The target is polysaccharide deacetylase from Arthrobacter sp. Hiyo1.

Target sequence: MSLTPAESTRQICNGRVALMNMGFKVTSFAYPFASEDPATEALVKQCGFNSARGLGDTSSKDPASATLPAADTIPPANPYVTAAPDEVDSTWTLQNLENQVTHAQTTGGGWVQLTFHHIAVGTDPTLTITPALFNQFATWLAQQKTAGTVAVKTVDQVIGGTQQPAVQGLPYLPHPLRGRT

Starting minibinder: MSDPAEEFFSPEEIEAIQRFRRLVRSGPLDPERLAAALEELSRVTGFTLVLQFHPDSGDPDDYEVVYSLRR

Backbone model:
Amino acid sequence: MSLTPAESTRQICNGRVALMNMGFKVTSFAYPFASEDPATEALVKQCGFNSARGLGDTSSKDPASATLPAADTIPPANPYVTAAPDEVDSTWTLQNLENQVTHAQTTGGGWVQLTFHHIAVGTDPTLTITPALFNQFATWLAQQKTAGTVAVKTVDQVIGGTQQPAVQGLPYLPHPLRGRT
Amino acid sequence: MSDPAEEFFSPEEIEAIQRFRRLVRSGPLDPERLAAALEELSRVTGFTLVLQFHPDSGDPDDYEVVYSLRR
């Protein structure tokens, strides 16, 4: 997304503040479309996030990713670009999902983050996983947890720290104009 | 009296977010109901919001939100 520095600050900082005002705990950011650079990483940190997730930095079913690591380290080398595979799409099978976990286990362990955009059939089925497949994977994952081979944790539990104070960016437009985007 | 939520989100977006929060807090999560609620939230807001629950917590309010920019 091509935004001015001021609008980037407003979206990143003020979005967090808005959610906090609604009563949510907000400590982690996710880069849209895996678009990030050092300036954006610094801005996310300045806006009070404790971590931010990338995409396409660990291996997945995509052959182009085959040489990437299977997982991020614990702790991550860069908490403002934590490593994750490409996002789950409609071509992924249950075996593909399970492989994300088992590949990490067989190559030294670490931290696996999966990204799901749509859990349903929508107007763009490419970035969609069915509720049935998602439920099958969640059930399998619970079995691994019960067996003691997997721990399931929040990002905050992996990164640590406390929710930082609100950091307000400058308003860009009045609320009614903002709603027209 | 500036309300950060109202300065950033439309009234429709606020209602969708609050409806989703009430679902998450209402008791045992049904994956199919959660998936349907996430899809509706994505449709209304254009965001992908991710809730992170502590799997071993006895407190259903022990979660955090991963924030992403609007698509």
């Amino acid at each position: 997304m091509s935004l001015t520095p001021a609008e980037s600050t407003r979206q990143i900082c003020n979005g967090r503040v808005a959610l906090m005002n609604m009563g949510f705990k907000v400590t982690s950011f996710a880069y849209p479309f895996a678009s990030e650079d050092p300036a954006t990483e610094a801005l996310v940190k300045q806006c009070g996030f404790n971590s931010a997730r990338g995409l396409g930095d660990t291996s997945s079913k995509d052959p182009a990713s085959a040489t990437l690591p299977a997982a991020d380290t614990i702790p991550p080398a860069n908490p403002y670009v934590t490593a994750a595979p490409d996002e789950v799409d409609s071509t992924w099978t249950l075996q593909n999902l399970e492989n994300q976990v088992t590949h990490a286990q067989t190559t030294g362990g670490g931290w696996v983050q999966l990204t799901f955009h749509h859990i349903a059939v929508g107007t763009d089925p490419t970035l969609t996983i069915t509720p049935a497949l998602f439920n099958q994977f969640a059930t399998w994952l619970a079995q691994q947890k019960t067996a003691g081979t997997v721990a399931v944790k929040t990002v905050d539990q992996v990164i640590g720290g406390t929710q930082q104070p609100a950091v307000q960016g400058l308003p860009y437009l009045p609320h009614p104009l903002r709603g027209r985007t | 009296m500036s309300d950060p939520a109202e300065e950033f989100f439309s009234p429709e977006e606020i209602e969708a977010i609050q409806r989703f929060r009430r679902l998450v807090r209402s008791g045992p999560l049904d994956p199919e109901r959660l998936a349907a609620a996430l899809e509706e939230l994505s449709r209304v807001t254009g965001f992908t919001l991710v809730l992170q629950f502590h799997p071993d917590s006895g407190d259903p309010d022990d979660y955090e939100v991963v924030y992403s920019l609007r698509r």

None of these binders has been made or tested, and all structures and binding effects are computed predictions.

## Design 1: V65L+Y67Q

The binder is changed by V65L+Y67Q, with no net effect on predicted binding. Both positions lie on its second strand, which pairs with the target's backbone. Leu65 still touches target Phe24 but loses valine's backbone hydrogen bond to Lys25. Gln67 gives up tyrosine's contact with target Phe29 and adds a hydrogen bond to the Arg16 backbone. These changes may offset each other, and the starting binder remains the parent sequence.

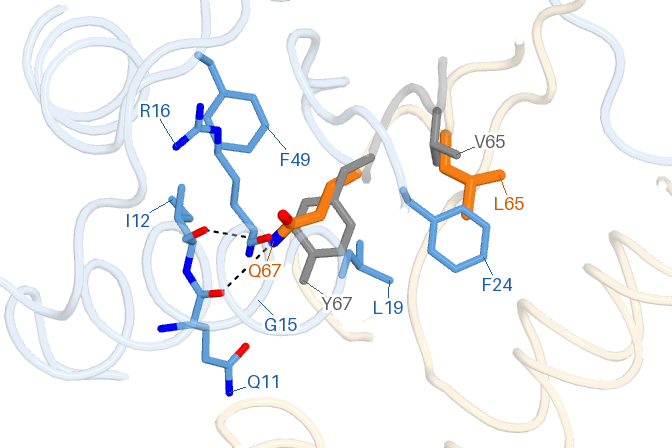
V65L+Y67Q near target Gly15, Arg16, Leu19 and Phe24, with old side chains gray, new ones orange and target residues blue. Here and below, any dashes link polar atoms that lie close in one sampled model; only those that persist from model to model count as bonds in the text.

## Design 2: Y67Q

In the Y67Q variant, the modelled bond with the target is about as strong as in the parent sequence. Like tyrosine, glutamine rests against target Gly15, Leu19, Phe29 and Phe49 and preserves the backbone pairing with Ser28 and Ala30. Its hydrogen bonding extends from the backbone of target Gln11 to that of Ile12 and Arg16, perhaps compensating for the missing ring. Tyr67 stays.

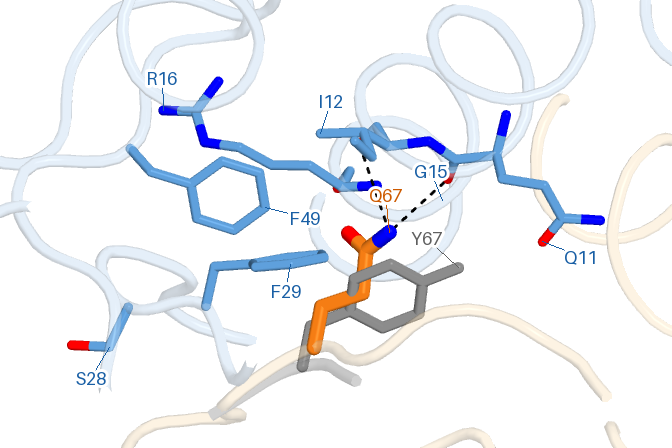
Y67Q with target Gln11, Ile12, Arg16, Phe29 and Phe49.

## Design 3: A5F+P31H

With A5F+P31H, the predicted interface is likely worse than that of the parent sequence. Ala5, in the binder's first helix, sits against target Met22, while Pro31 in its third helix only grazes target Asn135. The variant has no reliable docked arrangement to inspect. Phenylalanine could crowd the first site, or losing proline could disturb the third helix. Neither substitution is kept.

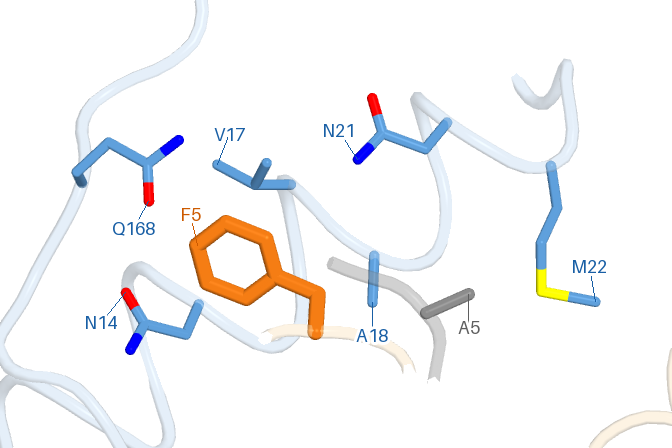
A5F with target Val17, Ala18, Asn21 and Met22.

## Design 4: F8L+P11R

The substitutions F8L+P11R impair predicted binding and are dropped. Binder Phe8 lies across Gln11, Asn14, Gly15 and Ala18 of a target helix, whereas Pro11 in the binder's second helix makes no consistent contact. The variant's placement is too uncertain to show new contacts. Losing the broad ring is a plausible cause, although removing proline could also matter.

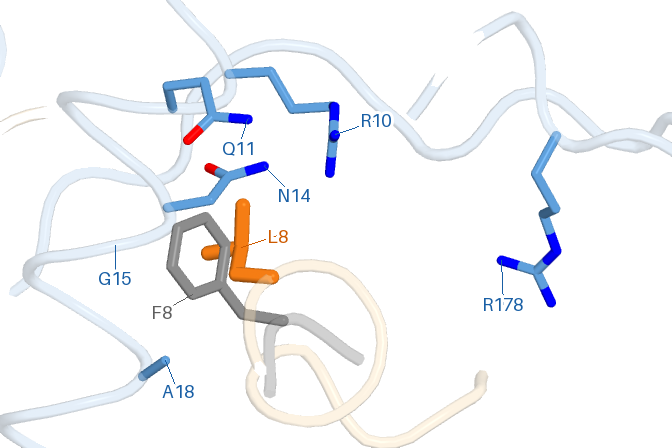
F8L with target Gln11, Asn14, Gly15 and Ala18.

## Design 5: F9Q

The F9Q variant is expected to hold the target more weakly than the parent sequence. From the loop after the binder's first helix, Phe9 covers target Ala18, Leu19 and Met22. With glutamine, the model finds no convincing way to dock the binder. A polar amide is probably a poor partner for this nonpolar patch, so Phe9 stays.

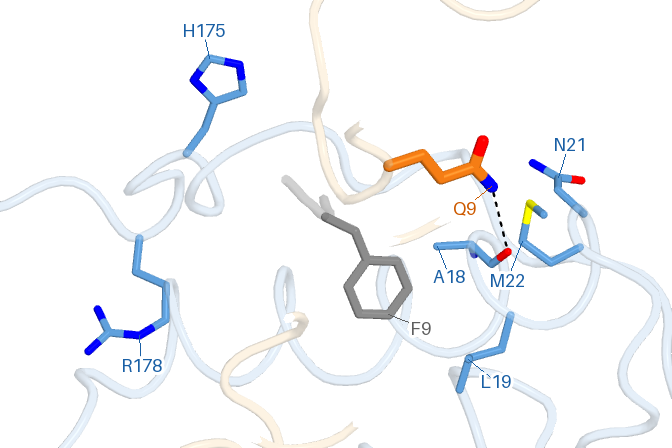
F9Q with target Ala18, Leu19, Asn21 and Met22.

## Design 6: S68G

For S68G, the computed interface is likely on a par with that of the parent sequence. Ser68, at the end of the binder's second strand, touches target Ala30 and hydrogen bonds to its backbone. Glycine only brushes Phe29 and Ala30, but binder Val66 now reaches Ala30 too. The serine side chain seems dispensable, though removing it brings no gain and it is retained.

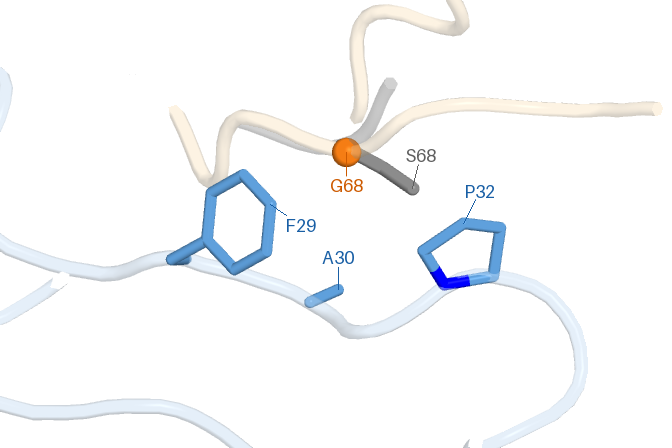
S68G with target Phe29, Ala30 and Pro32.

## Design 7: F8L+V65I

Introducing F8L+V65I weakens predicted binding. Ile65 reproduces valine's packing against target Phe24 and its backbone bond to Lys25. Leu8, however, reaches only Asn14 on the target helix, leaving Gln11, Gly15 and Ala18 behind. Nearby, binder Asp3 and Pro4 lose target Asn21, and Ala5 loses Met22. This points toward position 8 without ruling out a cost from isoleucine. Both substitutions are discarded.

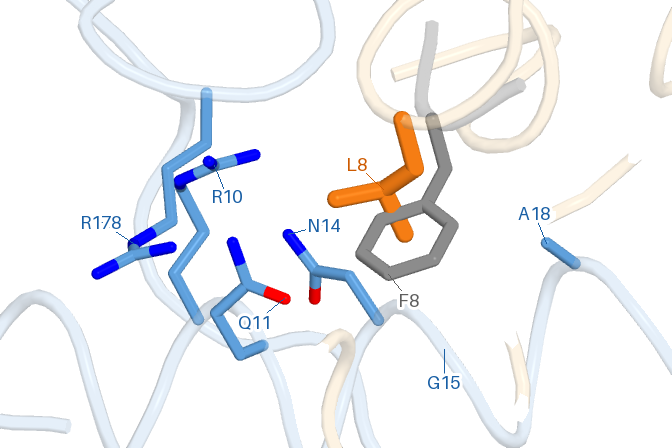
F8L with target Arg10, Gln11, Asn14, Gly15 and Ala18.

## Design 8: L69P

In the L69P variant, modelled binding is stronger than in the parent sequence. Leu69, just beyond the binder's second strand, touches target Gln11, Ile12, Phe29 and Pro32, while proline keeps only Phe29. The contacts alone don't explain the gain, but proline restricts the backbone and may steady the exit from the paired strand. L69P joins the parent sequence.

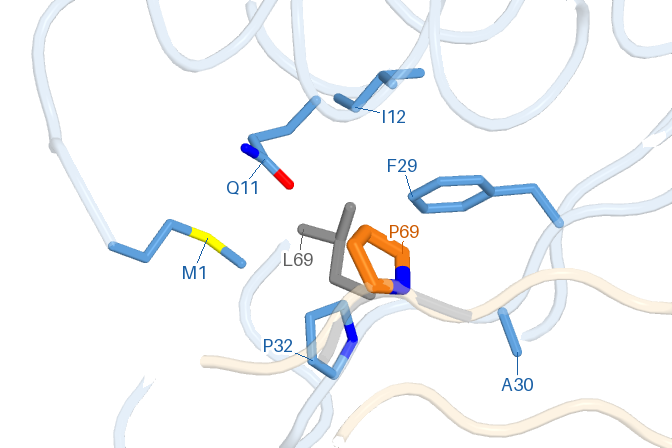
L69P with target Gln11, Ile12, Phe29 and Pro32.

## Design 9: E7R+A35S

With E7R+A35S, the predicted interface is likely better than that of the parent sequence. Position 7, in the binder's first helix, only skims the target's C-terminal region with either side chain. In the third helix, Ser35 keeps alanine's packing against target Ile119 and adds a hydrogen bond to its backbone, a natural role for a small hydroxyl. Binder Pro31 also reaches Ile119, and Ala5 gains a backbone hydrogen bond to target Asn21. The individual contributions aren't separated here, and both substitutions are carried forward.

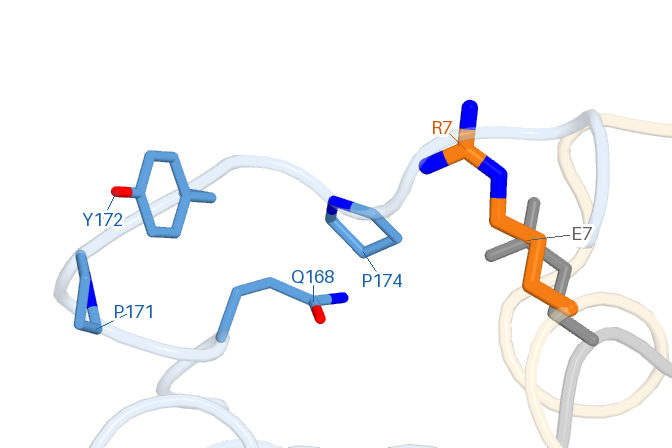
E7R with target Gln168, Pro171, Tyr172 and Pro174.

## Design 10: F8G+F47Y

The binder is changed by F8G+F47Y, and what follows is a large drop in predicted binding. Glycine makes none of Phe8's contacts with the target helix, and binder Pro4 loses target Val17 and Asn21. Tyr47, in a binder loop, spreads from target Leu19 onto Gly15, Ala18 and Met22, without rescuing the design. The missing ring and glycine's tendency to destabilize helices are plausible causes, though tyrosine may contribute. The parent sequence is unchanged.

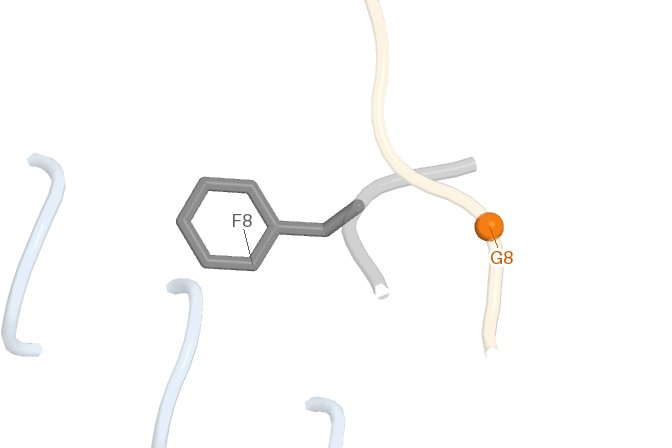
F8G with the old binder overlaid on the new pose, and no target residue near enough to draw.

## Design 11: V65L

The V65L variant is predicted to bind more weakly than the parent sequence and is set aside. Leucine keeps target Phe24 and the backbone bond to Lys25, but loses valine's contact with Val26. Valine's compact, beta-branched shape may suit this strand better. The preference seems to depend on context, since V65L+Y67Q shows no predicted penalty in the starting binder.

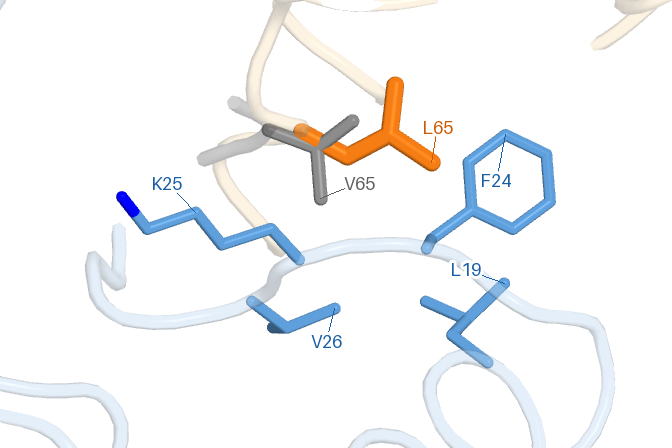
V65L with target Phe24, Lys25 and Val26.

## Design 12: R71K

For R71K, the modelled interface is likely equal to that of the parent sequence. The binder's last residue keeps its positive charge and shifts from target Phe33 to neighboring Pro32. One peripheral contact apparently serves as well as the other, and Arg71 stays.

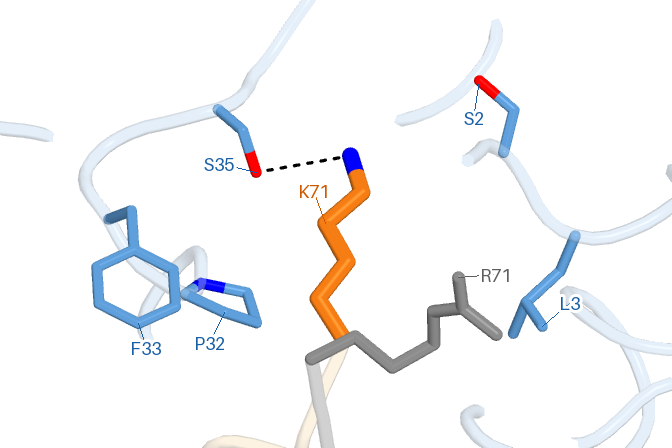
R71K with target Pro32 and Phe33.

## Design 13: F53Y

Making the F53Y substitution impairs predicted binding, so it is not kept. On the binder's first strand, either ring only just reaches target Thr154, and direct contacts don't explain the loss. Elsewhere, binder Glu64 loses a salt bridge with target Lys25, and Ala5 loses its hydrogen bond to Asn21. The added hydroxyl might act indirectly by disturbing the binder's own packing.

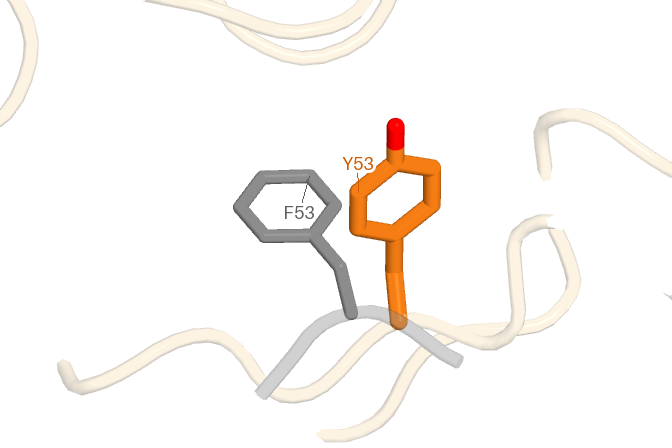
F53Y, with no target residue close enough to be shown.

## Design 14: R7D

In the R7D variant, predicted binding is about as strong as in the parent sequence. Arginine's glancing contact with target Arg178 disappears, as does binder Ala5's hydrogen bond to Asn21, and aspartate finds no lasting partner. Tolerance of this charge reversal suggests that A35S matters more than E7R in their joint gain. Arg7 remains.

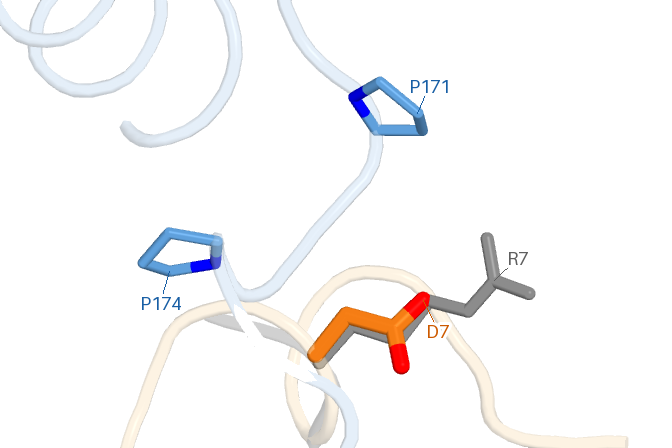
R7D with target Pro171 and Pro174.

## Design 15: E64T

With E64T, the computed interface is likely better than that of the parent sequence. Glu64, on the binder's second strand, forms a salt bridge with target Lys25 and a hydrogen bond with Thr154, but sits close to the negative charge of Asp156. Threonine gives up both bonds, touches Lys25 and Thr27, and hydrogen bonds to Asp156, as binder Gln52 now does too. Replacing repulsion with a neutral, strand-friendly hydrogen bond donor probably outweighs the losses. E64T is kept.

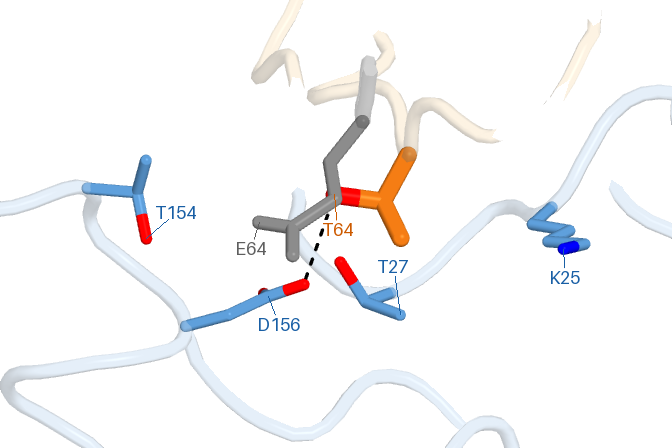
E64T with target Lys25, Thr27, Thr154 and Asp156.

## What the predictions favor

The best design carries E7R+A35S+E64T+L69P. It is predicted to bind far better than the starting binder, with a confidently modelled interface.

Final sequence: MSDPAERFFSPEEIEAIQRFRRLVRSGPLDPERLSAALEELSRVTGFTLVLQFHPDSGDPDDYTVVYSPRR

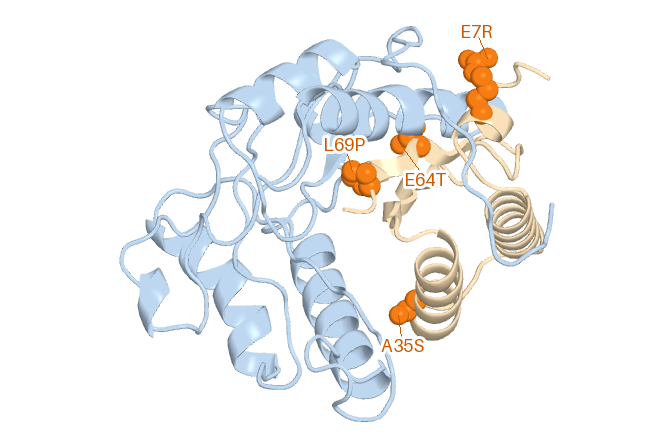
The final complex, with the target pale blue, the binder pale orange and substituted side chains as orange spheres.

The predictions favor nonpolar coverage of the target surface from Gly15 to Phe24. Binder Phe9 has the most direct support, and every design that replaces Phe8 fares worse, although always alongside another substitution. Binder Ile17, Phe20 and Tyr63 help cover target Phe24.

They also favor a binder strand paired with the target backbone between Lys25 and Ala30. It does best with neutral threonine at 64 beside target Asp156, valine at 65 and proline just past the strand at 69. Position 67 accepts tyrosine or glutamine, each combining packing with hydrogen bonds. Near target Ile119, a small hydrogen bond donor at binder position 35 looks useful, while positions 7, 68 and 71 tolerate the alternatives tried.

On these predictions, avoid a polar replacement for Phe9, a smaller side chain at 8, tyrosine at 53, the A5F+P31H combination and a negative charge facing target Asp156.